The target was general stress protein 69 from Vibrionaceae.

Target sequence: MKLSLGTVQFGLDYGVTNSGGQVERSVVEEMLDLAPNLGINSLDTAIAYGNSESVLGQFDLKAFKVTSKIPSLAGAKSSINQMTKQSLERLNIDHLYGMMLHDENDAFASNWRNLLELKSLKEEGLVSKIGVSFYDSQSALSVIEAGLVDLIQIPANLFDSRFEIAGVLDAAEKNGVEIHVRSLFLQGLLLAKPQDRPEKFCHFSDFSKYDDFCAKSRFSRLELALSYLIEKSQIECGVVGCTNVEQLEQIASAYNNMTKLDELDFPNFTSSNEDLLNPSKW

Starting minibinder sequence: SDDASLTAGLAETMDQMIKIRNDLRDQYDELFGEDGTSDDEDLRLEYIAAIKDHEPIMQDYFQ

Backbone model:
């Protein structure tokens, strides 16, 4: 299954329901116990996600490939090596599957020094794969061509093909670079019915074709959103977030329903509107 | 299936994330902008780090 469980909701008090904010430890335990049984064996975390790494470290993570992220190095008091060892300690594991720069601009430090420091973590046996989480497709192309990364994380979904159109998926495949996608649900906008969509998004005509198709489709919005991930052979996994076991089961079930289909023949929903596609502009 | 659970609180959570971003930017500009009231370099770097750390949280939340 090409799903990775996002963990920002385990460490920060920005709750989906407003009912309690941060996911309770007992619910985290239930989700981590269930995920491998559903075929979800990947966790996506970061140092910047509040206490998420420490919460995860209270539980047995042996069933998971764990990927974390180094926060912006502007004003950093610790080295990449020190931060990685501290992440391993908080997570209570000896080894990370992946460590990525969370701020793509840090990848362009003089003489690639930050990427080379990340690469040294592999030599030390602390990390299997190193990379960068990107926001700009041209930056991703430049870093892939430098030949210093093993994995990238990029935004991609039914509306957002900016990285694919720029050739990032093909460049990563050609260079043996693993691809993780984020924003598969466009922060939930692709799952929300028109009446439940926040008012600030009501003026985007980009939804019209998608909403009309959803209204007559036998597939749920969740199934349609997951179809992007399933159709792209270059993508290793998509990061999904949820706050309880019922939602986790719902996502996995929708994924499995779509993988049973031989051909997914959906319209092109690609948007060119950065004001919709880029959460920094919301 | 019931997709309503997956989108519960969407608008409120987005408003919280946007408000935090805007407050961080406004506080930075008040202290370190053109007419800023502070020259504390360590504090300035802490705000820059907080602004830069919040951006990926907005991108990564809900996925």
């Amino acid at each position: 299954m090409k799903l990775s469980l996002g963990t920002v909701q385990f460490g920060l008090d920005y709750g989906v329901t407003n009912s309690g904010g941060q996911v309770e430890r007992s619910v985290v335990e239930e989700m981590l116990d269930l995920a491998p049984n559903l075929g979800i064996n990947s966790l996506d975390t970061a140092i910047a996600y509040g206490n998420s790494e420490s919460v995860l470290g209270q539980f047995d993570l042996k069933a998971f490939k764990v990927t974390s992220k180094i926060p912006s190095l502007a004003g950093a008091k610790s080295s990449i090596n020190q931060m990685t060892k501290q992440s391993l300690e908080r997570l209570n594991i000896d080894h990370l599957y992946g460590m990525m720069l969370h701020d793509e601009n840090d990848a362009f430090a003089s003489n690639w020094r930050n990427l080379l420091e990340l690469k040294s973590l592999k030599e030390e046996g602390l990390v299997s794969k190193i990379g960068v989480s990107f926001y700009d497709s041209q930056s991703a192309l430049s870093v892939i061509e430098a030949g210093l990364v093993d994995l990238i994380q990029i935004p991609a979904n039914l509306f957002d093909s900016r990285f694919e159109i720029a050739g990032v998926l093909d460049a990563a495949e050609k260079n043996g670079v693993e691809i993780h996608v984020r924003s598969l649900f466009l922060q939930g906008l692709l799952l929300a019915k028109p009446q439940d969509r926040p008012e600030k998004f009501c003026h985007f005509s980009d939804f019209s074709k998608y909403d009309d198709f959803c209204a007559k489709s036998r597939f749920s919005r969740l199934e349609l959103a997951l179809s992007y991930l399933i159709e792209k052979s270059q993508i290793e996994c998509g990061v999904v977030g949820c706050t309880n076991v019922e939602q986790l089961e719902q996502i996995a079930s929708a994924y499995n329903n779509m993988t049973k289909l031989d051909e997914l023949d959906f319209p092109n929903f690609t948007s060119s509107n950065e004001d919709l596609l880029n959460p920094s502009k919301w | 299936s019931d997709d309503a659970s997956l989108t519960a609180g969407l608008a409120e959570t987005m408003d919280q994330m946007i408000k935090i971003r805007n407050d961080l930017r406004d506080q930075y500009d008040e202290l370190f902008g053109e007419d800023g009231t502070s020259d504390d370099e360590d504090l300035r770097l802490e705000y820059i780090a907080a602004i830069k750390d919040h951006e990926p949280i907005m991108q990564d939340y809900f996925q």

All structures and effects on binding reported here came from computation rather than experiment.

## Variant 1

Engineered into the starting design, the first parent sequence, Q16F/R21L loosened predicted binding. In the binder's second helix, Gln16 had only grazed the target, whereas Phe16 packed against target Tyr14 and Val16. Arg21, in the same helix, had hydrogen-bonded to the backbone of target Ser280 and Trp282, which leucine's side chain cannot do. The lost bonds may have outweighed the added packing, although the mutations were not tested separately.

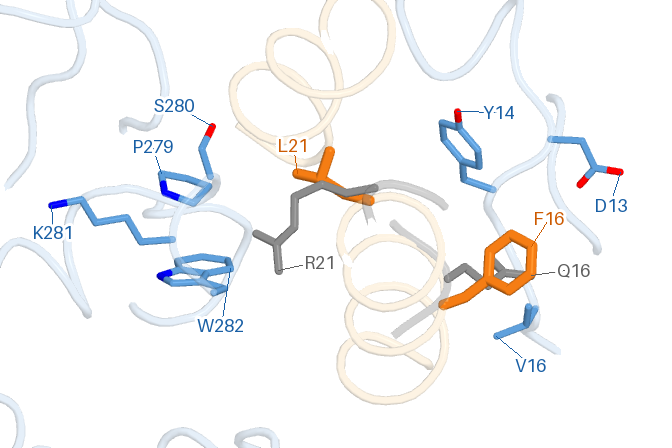
Q16F/R21L near target Tyr14, Val16, Ser280 and Trp282, with old side chains gray, new ones orange and target residues blue. In every panel, a dashed line is a polar contact in that particular model; the text follows the consensus of the predictions, so the two can differ.

## Variant 2

Due to D3E/L10V, the modelled interaction was undermined. In the first helix, Glu3 exchanged aspartate's hydrogen bond to target Gln250 for bonds to Ser220 and the backbone of Arg221 and Leu222. In the second, Leu10 had rested on target Gly188 and Pro198, but the shorter Val10 merely brushed Gln187. This lost packing was a plausible, though not isolated, cause.

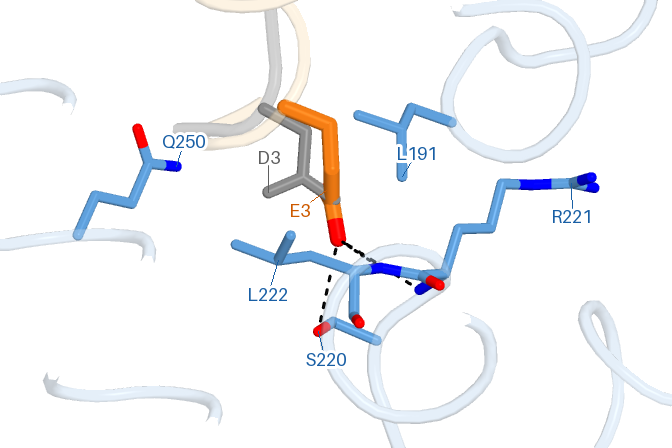
D3E beside target Ser220, Arg221, Leu222 and Gln250.

## Variant 3

The R21V variant was expected to bind far more weakly than the parent sequence. Valine could not be placed with confidence, so its contacts were unknown. It lacks the reach and hydrogen-bond donors with which arginine had engaged the backbone of target Ser280 and Trp282, suggesting that those bonds helped anchor the second helix.

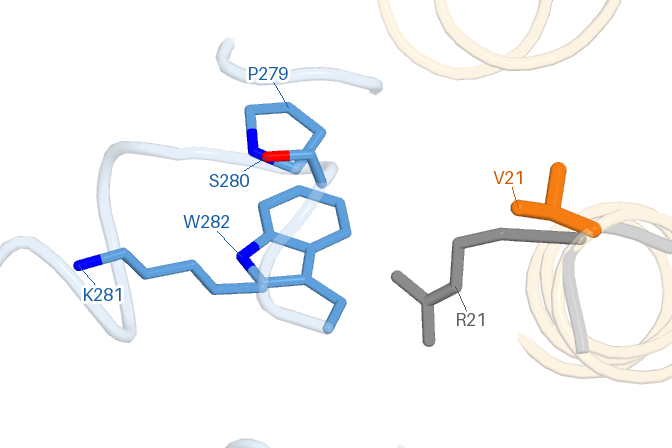
R21V beside target Pro279, Ser280, Lys281 and Trp282.

## Variant 4

In terms of predicted binding, L6F/Y61H was a large step backward. Leu6, in the first helix, had nestled among target Leu191, Leu222, Gln247, Gln250 and Ile251. Tyr61, in the third, had packed against target Val8 and Tyr14 and hydrogen-bonded to the latter's backbone. The variant yielded no reliable pose. Phenylalanine may have crowded the first site, or the smaller, more polar histidine may have filled the second poorly.

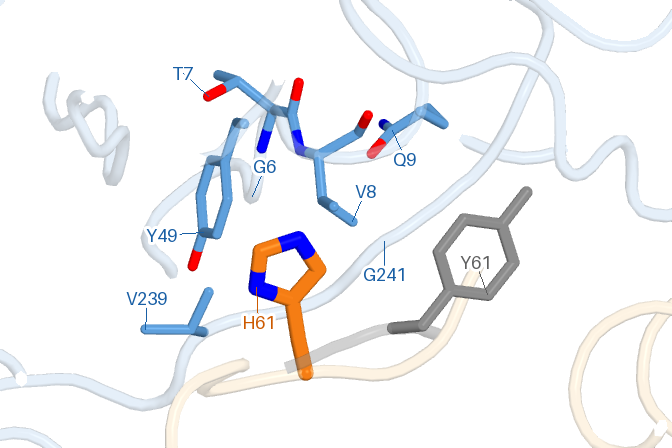
Y61H, with the variant laid onto the earlier design's pose, near target Val8, Gln9 and Tyr49.

## Variant 5

Introduced into the parent sequence, R21N/K52T greatly loosened predicted binding, and neither new residue could be reliably positioned. Lys52, in the third helix, had lain against target Ser72 and Ala74 and formed a salt bridge with Asp103, which neutral threonine cannot make. Asparagine, though polar, was probably too short to reproduce Arg21's bonds to the target backbone. Either change could have been responsible.

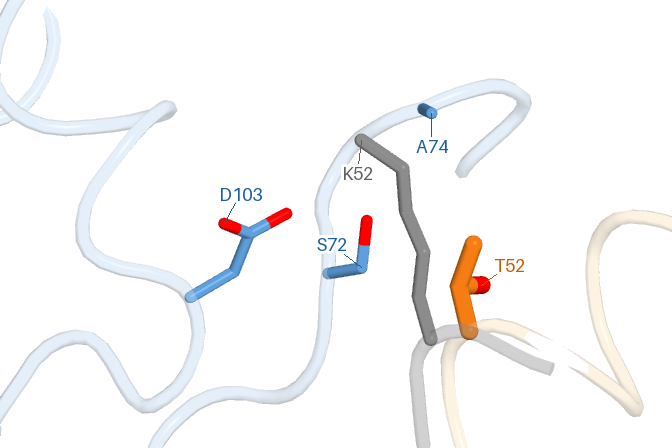
K52T beside target Ser72, Ala74 and Asp103.

## Variant 6

With D3L/I18L, the modelled interaction was severely undermined. Leu3 packed against target Arg221 and Leu222 but gave up the hydrogen bond to Gln250. In the second helix, Leu18 retained isoleucine's partners, target Lys200 and Trp282. Elsewhere, binder Asp60 lost its salt bridge to target Arg182. The missing polar contacts may have contributed, but did not clearly account for so large a decline.

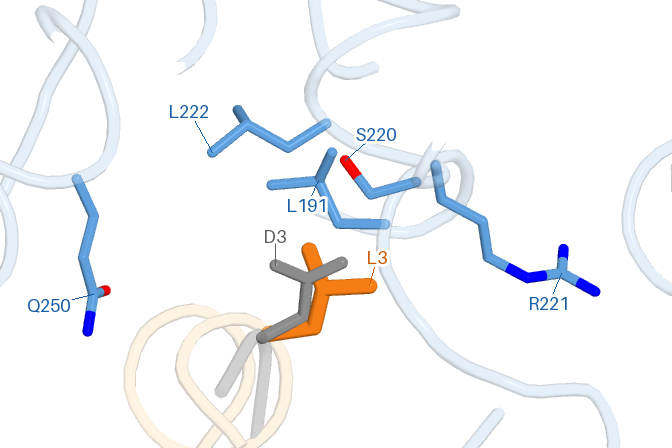
D3L beside target Arg221, Leu222 and Gln250.

## Variant 7

The H54F variant was expected to bind more tightly than the parent sequence. His54, in the third helix, had made no stable target contact, whereas Phe54 packed against target Tyr14. Binder Met17, Ile20 and Tyr61 had already surrounded that tyrosine, so a nonpolar ring probably helped bury it further. Binder Arg21 also gained a hydrogen bond to the backbone of target Pro279, while a few other contacts lapsed. This variant became the parent sequence.

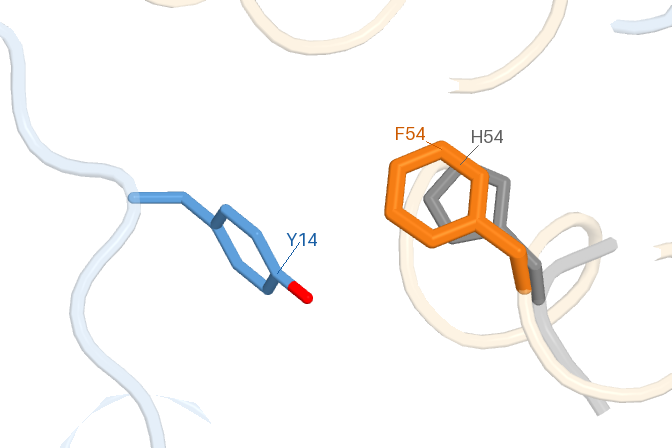
H54F beside target Tyr14.

## Variant 8

For predicted binding, I57L/D60V was a major step backward from the new parent sequence. Both positions lay in the third helix. Ile57 had packed against target Leu12, Tyr14 and Ala48, while Leu57 touched Leu12 and Tyr49. Val60 packed against target Val8 and Tyr49 but forfeited aspartate's hydrogen bonds to Tyr49 and His102, possibly leaving those polar groups unsatisfied. Binder Ile20 and Phe54 also lost contact with target Tyr14.

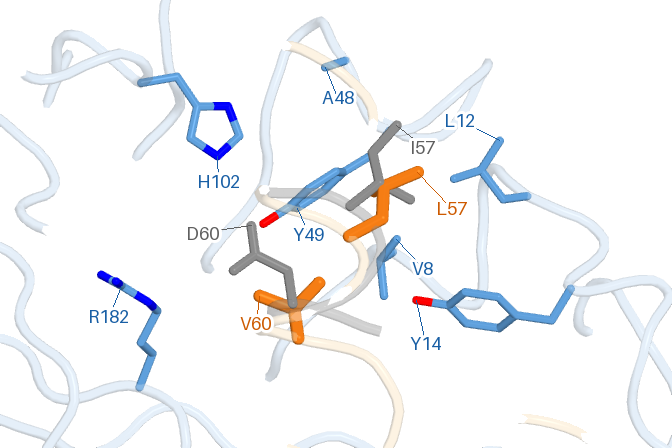
I57L/D60V among target Val8, Leu12, Tyr14, Ala48, Tyr49 and His102.

## Variant 9

Engineered into the parent sequence, M14Q loosened predicted binding. Met14, in the second helix, had packed against the rings of target Phe201 and Trp282. Gln14 instead hydrogen-bonded to the backbone of target Gln187. The side chains are similar in length, so the result suggested that this aromatic patch preferred a nonpolar partner.

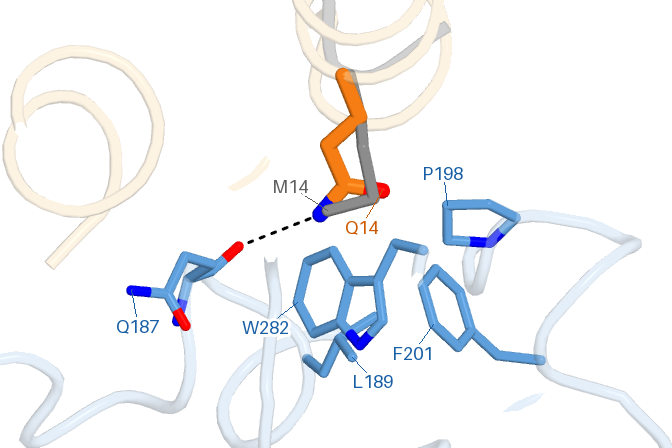
M14Q near target Gln187, Phe201 and Trp282.

## Variant 10

Due to L6Q, the modelled interaction was weakened. Gln6 retained packing against target Leu191, Gln247 and Ile251 and added hydrogen bonds to Gln250 and the Gln247 backbone, but lost leucine's contact with Leu222. The new bonds apparently did not repay the cost of placing an amide in a partly hydrophobic pocket.

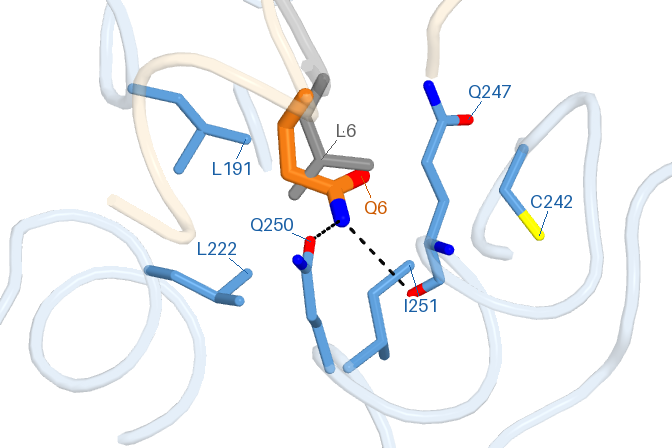
L6Q among target Leu191, Leu222, Gln247, Gln250 and Ile251.

## Variant 11

One would expect A11S/P56H to bind more tightly than the parent sequence. In the second helix, Ser11 rested on target Pro198 as alanine had. In the third, Pro56 had only packed against target His102, whereas His56 also hydrogen-bonded to its backbone and contacted Asp103. Removing proline may additionally have relieved strain in the helix. The contacts pointed to P56H, although neither mutation was tested alone. Both were carried forward, with H54F, in the new parent sequence.

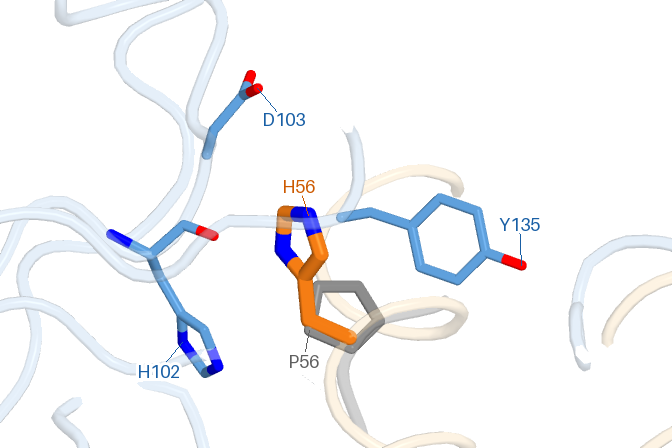
P56H near target His102, Asp103 and Tyr135.

## Variant 12

In terms of predicted binding, K52W was a step backward. Trp52 kept lysine's packing against target Ser72 and Asp103 and added His102, but abolished the salt bridge to Asp103. Charge complementarity thus appeared more valuable here than a larger contact surface.

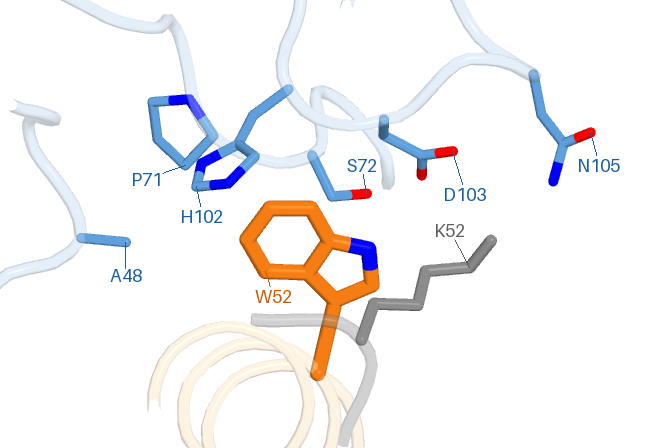
K52W near target Ser72, His102 and Asp103.

## Variant 13

Placed in the parent sequence, F62Y essentially preserved predicted binding. Phe62, in the binder's C-terminal loop, had packed against target Gln187, while Tyr62 only skimmed Phe185 and Gly241. Binder Asp60 regained its salt bridge to target Arg182, perhaps offsetting the lost packing. The mutation was not retained.

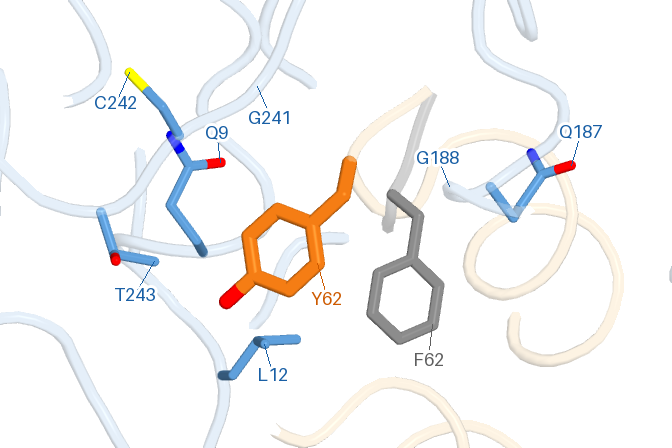
F62Y near target Gln187 and Gly241.

## Variant 14

With I57L alone, the modelled interaction was largely undisturbed, and the parent sequence was kept. The binder side chain moved from target Leu12 to Val8 and Tyr49, apparently trading one nonpolar contact for a comparable one. This tolerance implicated D60V in the decline of variant 8, although the two variants had different parent sequences.

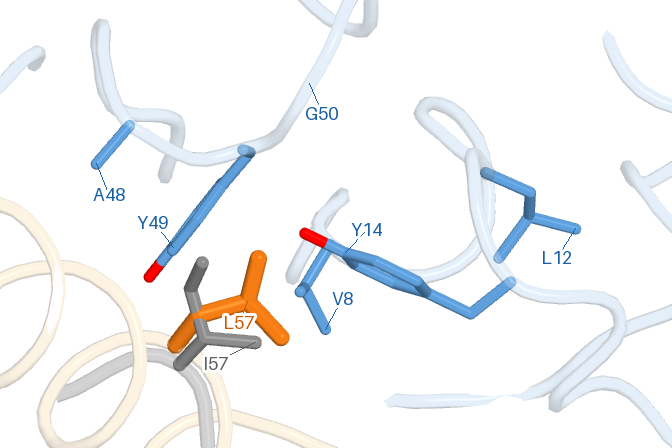
I57L among target Val8, Leu12 and Tyr49.

## Final design and target preferences

The best design was variant 11, carrying A11S/H54F/P56H. It had a confidently modelled interface and was predicted to bind far better than the starting design.

Final sequence: SDDASLTAGLSETMDQMIKIRNDLRDQYDELFGEDGTSDDEDLRLEYIAAIKDFEHIMQDYFQ

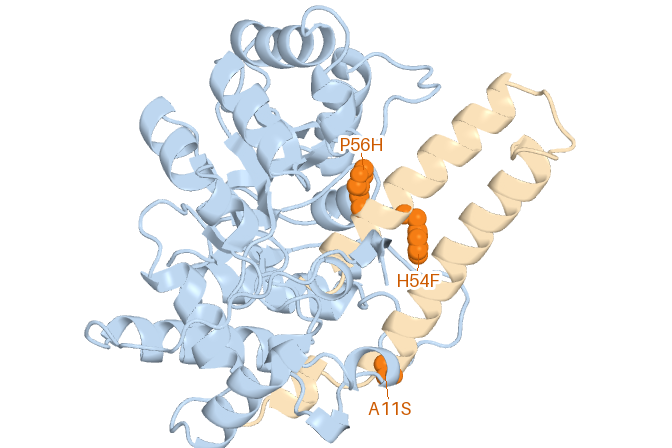
The final complex, with the target pale blue, the binder pale orange and side chains differing from the start as orange spheres.

The predictions favored nonpolar binder residues at hydrophobic sites: leucine at position 6 against target Leu191, Leu222 and Ile251, methionine at 14 against Phe201 and Trp282, and phenylalanine at 54 against Tyr14. Leu10 and Tyr61 also appeared worth keeping, on evidence from paired mutations only.

At polar sites, they favored arginine at 21 for the target backbone at Ser280 and Trp282, lysine at 52 for Asp103, and probably histidine at 56 for His102 and aspartate at 60 for Tyr49 and His102. Position 57 tolerated leucine, and position 62 tyrosine. The predictions disfavored glutamine at 6 or 14, shorter replacements for Arg21, and exchanging a salt bridge or well-placed hydrogen bonds for nonpolar packing.